Biochemist: The target is a lasso peptide biosynthesis PqqD family chaperone from Kribbella.

Target sequence: MRYTLAPGMSWTDTDEGMVLLNEKSGSYLTLNRTGATVLHGILDGKSPDELIATLQASYPDASERIAADVGQLMTSFEQAGVLRP

Starting minibinder: SDEEEIEELLEILERNQKKLKNKELEPITIVNPNLGGRSPEPLTEEEIEKIFKLIFKIIQRIKKRIEELRAKQ

Folding the sequences together gives this model.
């Protein structure tokens, strides 16, 4: 499944990750390097499955944890109104 | 309708102008720090600066949109 940035979300990169802002509420979200990596991949058109495979290839010792973490992060992005399916 | 859109935009504009004036920042609640979100850590100076830059850009965009809608008559 592919996701897009929800309408009304703005973002910018930081040295340590990302900052996002909901235009309608004025509320913000900060992401660390891991969260920023995932979100950038989604915005570049990668599916969550593609991101998981890429990260698992890079960090084989954390393979199962990577899949769980990305899945939970995607759920959080949807619930917070950052991404839409 | 254009009138309904202008009313909605004015509410959003006022909200963002207030945040900029009062330096009030409200986080989106993502409470699990193991999921790549940061909460409850304090914002860095860079993060604060970039949040306010985004707010400023949003304010300018909304003002322009309202002007466009009002010019249609």
């Amino acid at each position: 499944m592919r996701y897009t940035l929800a309408p009304g979300m703005s973002w910018t990169d930081t040295d340590e990750g990302m900052v996002l802002l909901n235009e309608k509420s004025g509320s913000y979200l900060t992401l660390n390097r891991t969260g920023a990596t995932v979100l950038h991949g989604i915005l570049d058109g990668k599916s969550p499955d593609e991101l998981i495979a890429t990260l698992q290839a890079s960090y084989p010792d954390a393979s199962e944890r990577i899949a769980a973490d990305v899945g939970q992060l995607m759920t959080s992005f949807e619930q917070a109104g950052v991404l839409r399916p | 309708s254009d009138e309904e859109e202008i009313e909605e935009l004015l509410e959003i504009l006022e909200r963002n102008q207030k945040k900029l004036k009062n330096k009030e920042l409200e986080p989106i609640t993502i409470v699990n720090p193991n999921l790549g979100g940061r909460s409850p850590e304090p914002l860095t100076e860079e993060e604060i600066e970039k949040i306010f830059k985004l707010i400023f850009k949003i304010i300018q965009r909304i003002k322009k949109r309202i002007e466009e809608l009002r010019a249609k008559q």

Structural biologist: All structures and binding outcomes here are computer predictions, not measurements.

Biochemist: What does the binder edit E46P do? E46 touches target T14 and hydrogen-bonds to the backbone of target D15.

Structural biologist: It scores about level with the start, which remains the current lead. Proline makes no lasting contact, and the binder shifts. Relieving repulsion from target D15 may offset the lost bond.

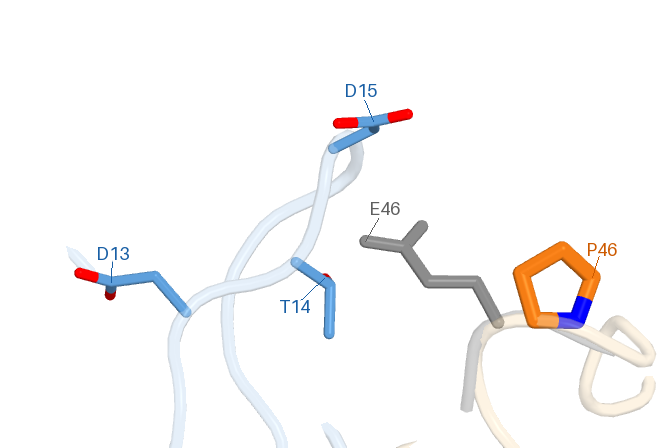
E46P beside target D13, T14 and D15, with the old side chain gray, the new one orange and target residues blue. Here and below, any dashes link polar atoms that lie close in one sampled model; the text follows the consensus of the predictions, so the two can differ.

Biochemist: And L25S/L35F/E46L? Binder L25 rests on target Y28, and L35 on target Q72.

Structural biologist: That scores below the current lead. No reliable placement emerges, so contacts cannot explain why.

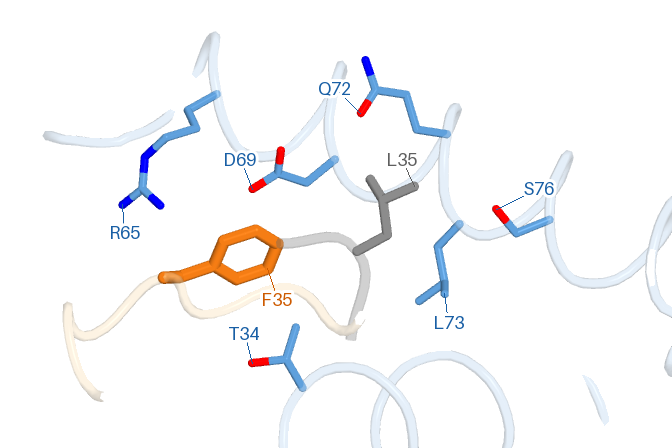
L35F, overlaid on the earlier pose, near target Q72 and L73.

Biochemist: What about I28Q/I51F/R61K? I28 touches target S27, Y28, L29 and A80, I51 meets target V19 and Y28, and R61 pairs with target E23.

Structural biologist: It scores below the current lead, although K61 keeps the salt bridge and F51 adds target L21. Q28 retains its backbone bond but packs only against target L29, so a polar side chain may suit this patch poorly.

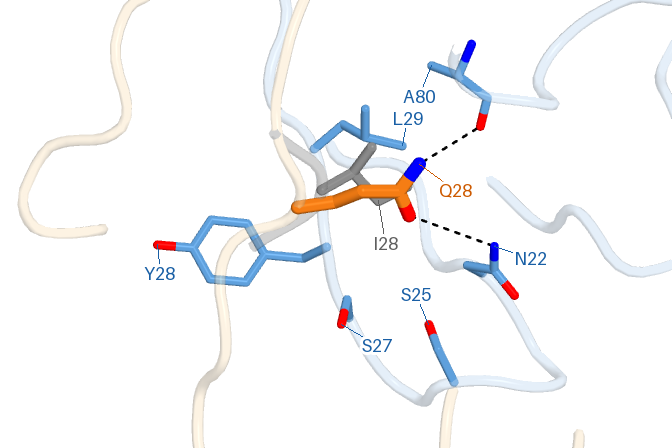
I28Q among target S27, Y28, L29 and A80.

Biochemist: How does I12V/N16S/L25F fare? In helix 1, I12 touches target K24, and N16 bonds to the backbone of target E23.

Structural biologist: The design scores below the current lead. F25 still meets target Y28, but the binder shifts, V12 only grazes the target and S16 loses contact. The shorter side chains probably lack reach.

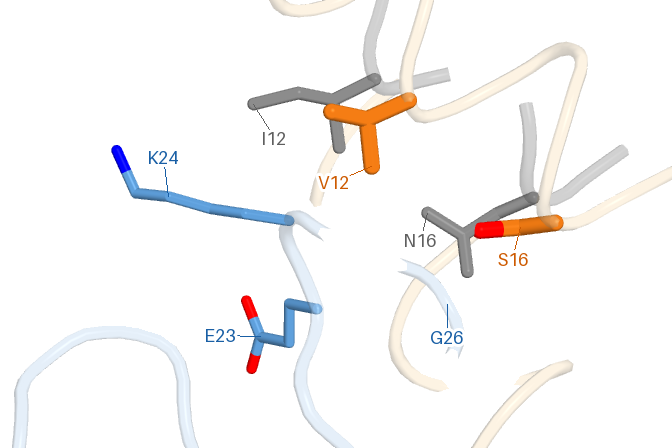
I12V and N16S near target E23 and K24.

Biochemist: And P27M/L35R/K50P? P27 lies against target Y28, while K50 touches target T12 and bonds to the D13 backbone.

Structural biologist: This scores far below the current lead, with no dependable pose. Proline may disrupt helix 2, though its effect isn't isolated.

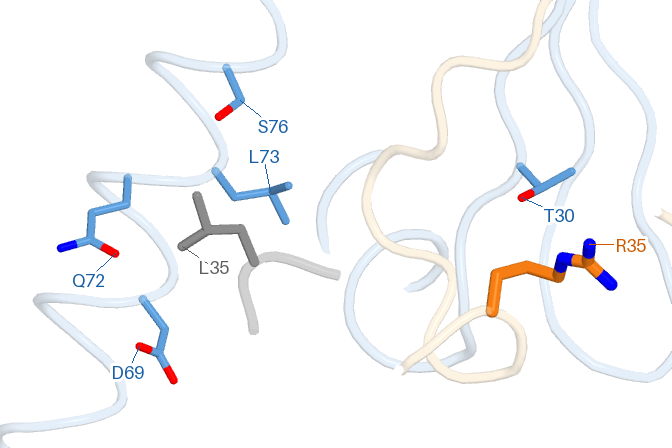
L35R, overlaid on the earlier pose, near target D69 and Q72.

Biochemist: What happens with R15F/N16R/R38K? R15 bonds to the backbone of target K24, and loop residue R38 pairs backbones with target T30.

Structural biologist: It scores below the current lead. The binder shifts and R16 finds the backbone of target S25, but F15 and K38 lose those earlier bonds, which may outweigh the gain.

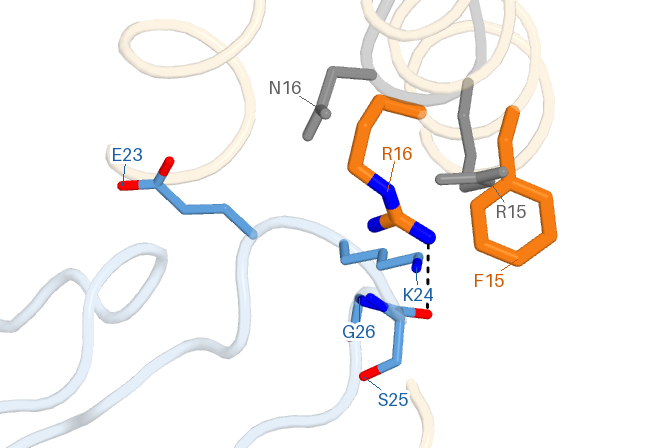
N16R and R15F beside target K24, S25 and G26.

Biochemist: And R38S/E47S/I51Y? Like I51, binder E47 rests against target V19.

Structural biologist: The combination scores below the current lead. Its placement is uncertain, leaving the cause open.

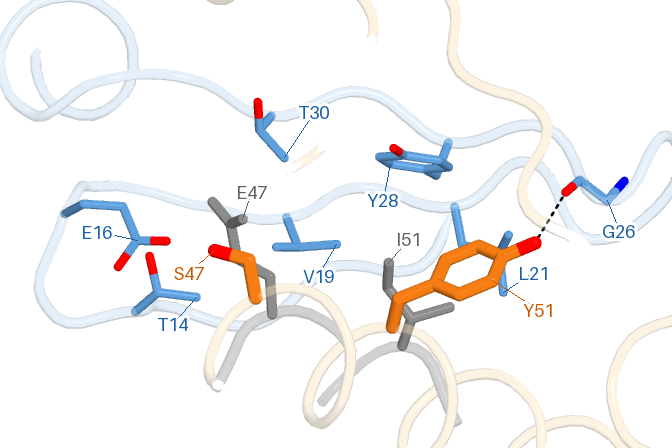
I51Y and E47S near target V19 and Y28.

Biochemist: What of R15W/E46T/I58K? I58, in helix 2, touches target L21 and E23.

Structural biologist: It scores far below the current lead and lacks a trustworthy pose. A charge beside the nonpolar target L21 is one possible cost.

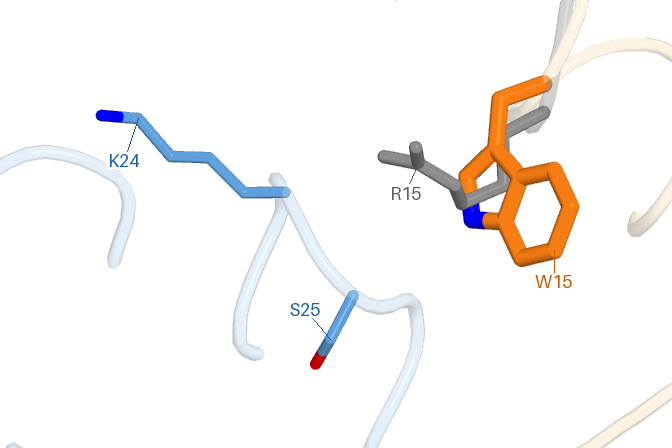
R15W beside target K24 and S25.

Biochemist: And P27V/E46Y/I58N, at positions facing target Y28, D15 and L21, respectively?

Structural biologist: This also scores far below the current lead, without a clear placement. Position 58 again turns polar, but the other edits could be responsible.

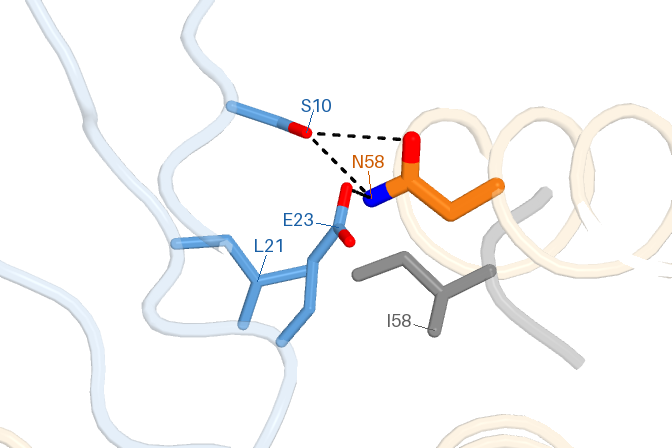
I58N near target S10, L21 and E23.

Biochemist: What does E26L do alone? Binder E26 pairs its backbone with that of target Y28.

Structural biologist: It scores below the current lead. That bond disappears, and binder I28 loses target L29. The side chain may influence how the loop lines up, even though the bond uses only backbone atoms.

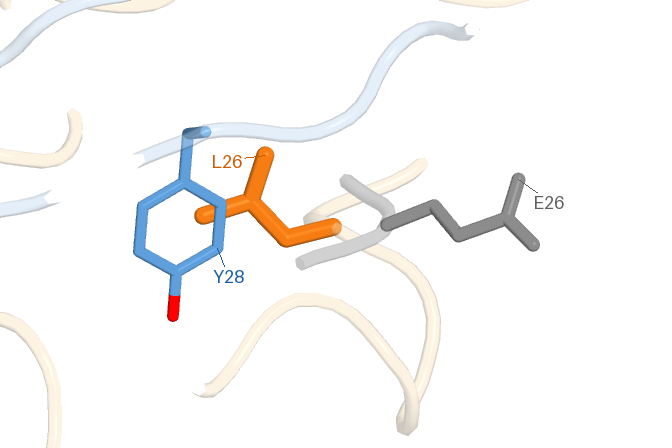
E26L beside target Y28, with the old binder overlaid on the new pose.

Biochemist: And N16S/L43E/E46D? Loop residue L43 leans on target Y28.

Structural biologist: That design scores below the current lead. The binder shifts, S16 and E43 only brush the target, and D46 disengages. A carboxylate is probably a poor replacement for leucine against an aromatic ring.

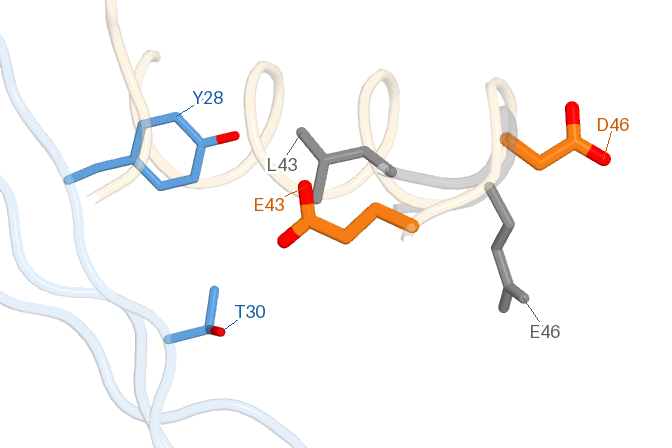
E46D and L43E with target Y28 and T30, the old binder overlaid on the new pose.

Biochemist: How about I12E/L54T/I55F? L54 spans target S10, W11, T12 and L21, and I55 also touches target L21.

Structural biologist: It scores far below the current lead. No pose is reliable, but a smaller, polar threonine may forfeit the broad packing of L54.

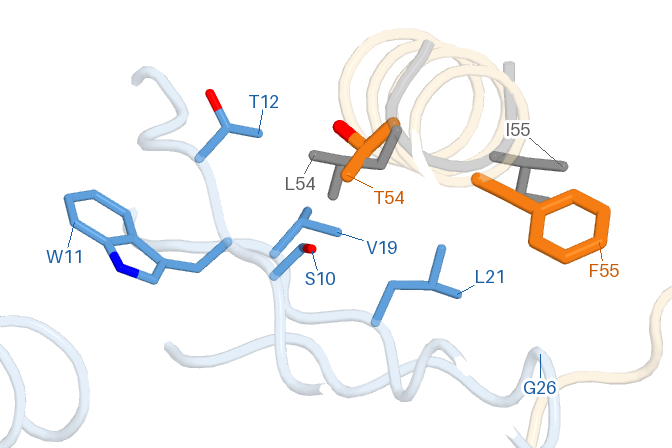
L54T and I55F, overlaid on the earlier pose, near target W11 and L21.

Biochemist: And E46Q/E47R/L54V, along the helix face covering target D15, V19 and L21?

Structural biologist: This scores far below the current lead, with the binder's position unresolved. Shortening L54 is again a suspect, though never tested alone.

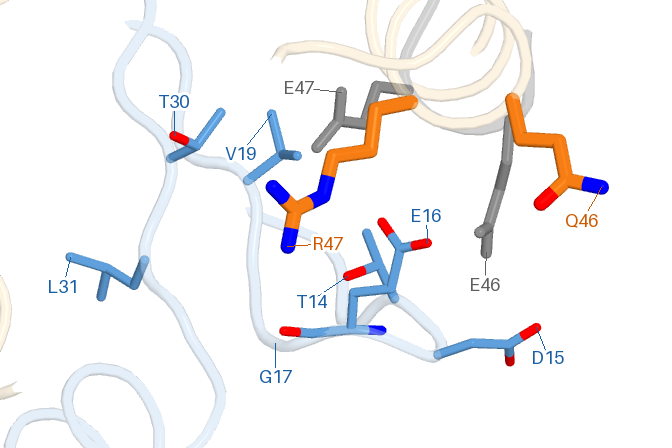
E47R and E46Q near target T14, D15 and V19.

Biochemist: What about K19D/P27L/E46R? K19, in helix 1, touches target G26.

Structural biologist: It scores far below the current lead, even though arginine could attract target D15. There is no dependable pose to interpret, but losing P27 may loosen the binder's loop.

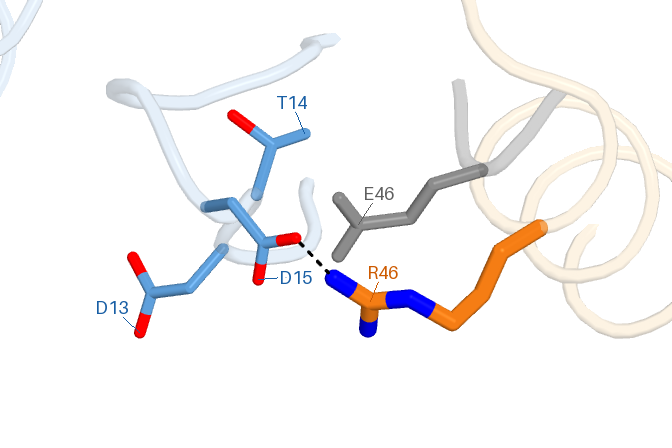
E46R beside target D13, T14 and D15.

Biochemist: And K18R/G37I/R38K? K18 has no lasting contact, G37 grazes target T30 and L31, and R38 has its backbone bond to target T30.

Structural biologist: This scores far above the current lead and replaces it. I37 packs against target L29, L31 and L73. K38 keeps the backbone bond and lies along target T30, L31 and N32, while binder N34 gains hydrogen bonds to target Q72 and S76. R18 stays unengaged. Isoleucine plausibly fills a hydrophobic patch and stiffens the loop, though no edit is isolated, and R38K also appeared in a losing design.

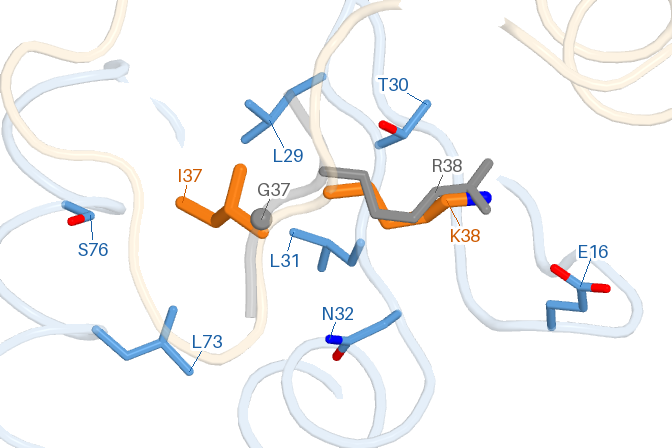
R38K and G37I among target L29, T30, L31 and L73.

Biochemist: What does I55M do on that background? I55 rests on target L21.

Structural biologist: It scores above the current lead and is carried forward. M55 still meets target L21, perhaps fitting better because it is flexible and unbranched. Binder K19 gains a bond to the backbone of target S25, while binder L25 loses target Y28.

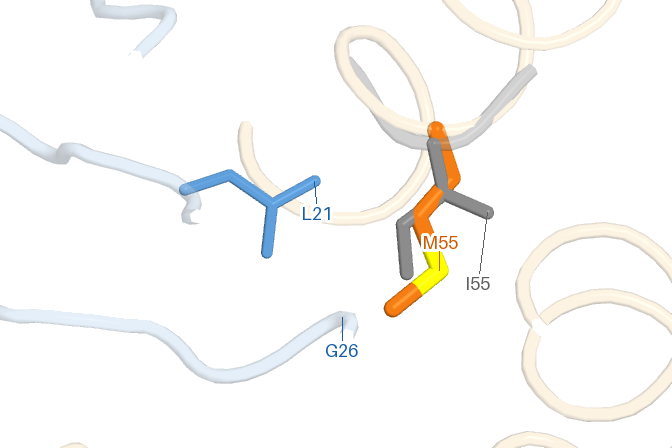
I55M near target L21 and G26.

Biochemist: And N16L/T29K/I58A? N16 bonds to target E23, I58 touches target L21 and E23, and T29 has no stable contact.

Structural biologist: The design scores above the current lead and takes over. L16 and A58 both pack against target E23, K29 stays free, and binder L54 gains target V19. Some contacts go, including binder E8's salt bridge to target K24 and I37's packing on target L31. A small alanine may let helix 2 settle closer, but the three edits can't be separated.

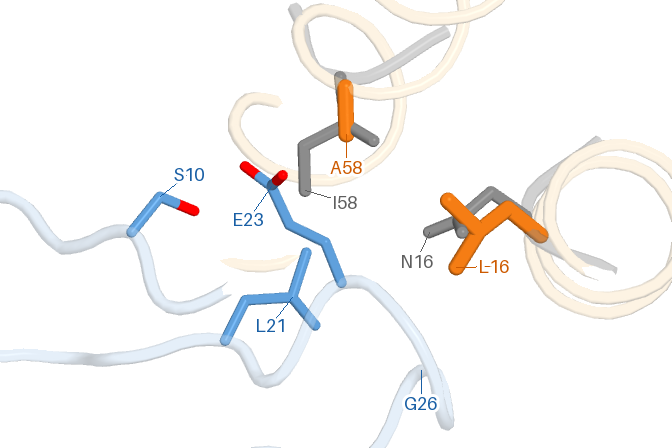
N16L and I58A near target L21 and E23.

Biochemist: How does L43M fare, where leucine touches target Y28?

Structural biologist: It scores about the same as the current lead and isn't kept. M43 adds target T30 while binder L54 loses target V19, possibly an even trade.

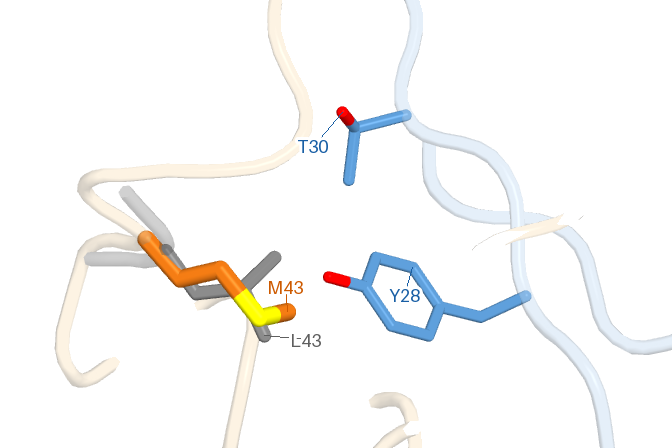
L43M beside target Y28 and T30.

Biochemist: And L25R/P27V/K50E? L25 and P27 both touch target Y28 in the current lead, and K50 bonds to the backbone of target D13.

Structural biologist: It scores far below the current lead. R25 and V27 still contact target Y28, but binder E26 trades its backbone pairing there for another hydrogen bond, and I28 stops packing against target Y28 and A80. E50 loses the bond to target D13. A misaligned loop and negative charge near an acidic stretch may both contribute.

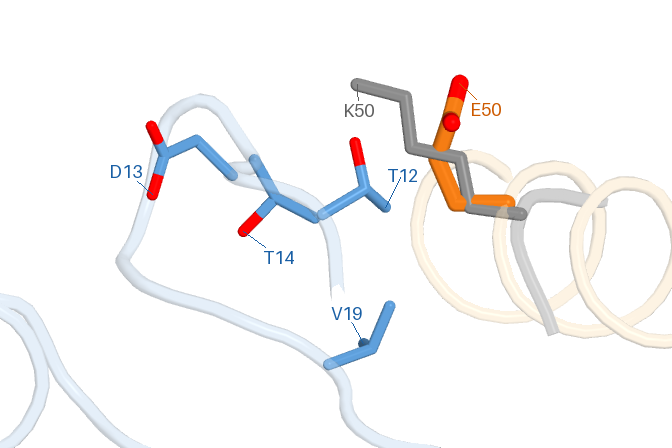
K50E near target T12, D13 and T14.

Biochemist: Which design is best overall?

Structural biologist: The one carrying N16L/K18R/T29K/G37I/R38K/I55M/I58A. It scores far above the start in predicted binding, with a confidently modelled interface.

Its sequence: SDEEEIEELLEILERLQRKLKNKELEPIKIVNPNLGIKSPEPLTEEEIEKIFKLMFKAIQRIKKRIEELRAKQ

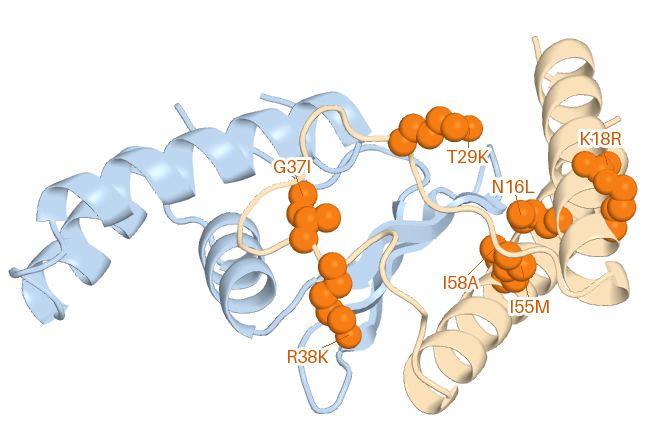
The final complex, with the target pale blue, the binder pale orange and side chains that differ from the start as orange spheres.

Biochemist: What does this target want from a binder?

Structural biologist: The predictions favor a loop that pairs backbones with the target: binder E26 and I28 with target Y28, K38 with target T30, and G36 with target N32. Around those bonds they favor nonpolar packing, with P27, I28 and leucine or methionine at 43 against target Y28, and I37 against target L73.

On helix 2, they favor hydrophobic I51, L54 and M55 over target V19 and L21, flanked by K50 reaching the backbone of target D13 and R61 pairing with target E23. Nonpolar L16 and A58 fit beside that same glutamate, while binder E46 appears dispensable.

The predictions argue against E26L and, less certainly because the edits came in groups, against replacing P27, shrinking L54, putting proline or glutamate at 50, or making binder positions 28, 43 and 58 polar.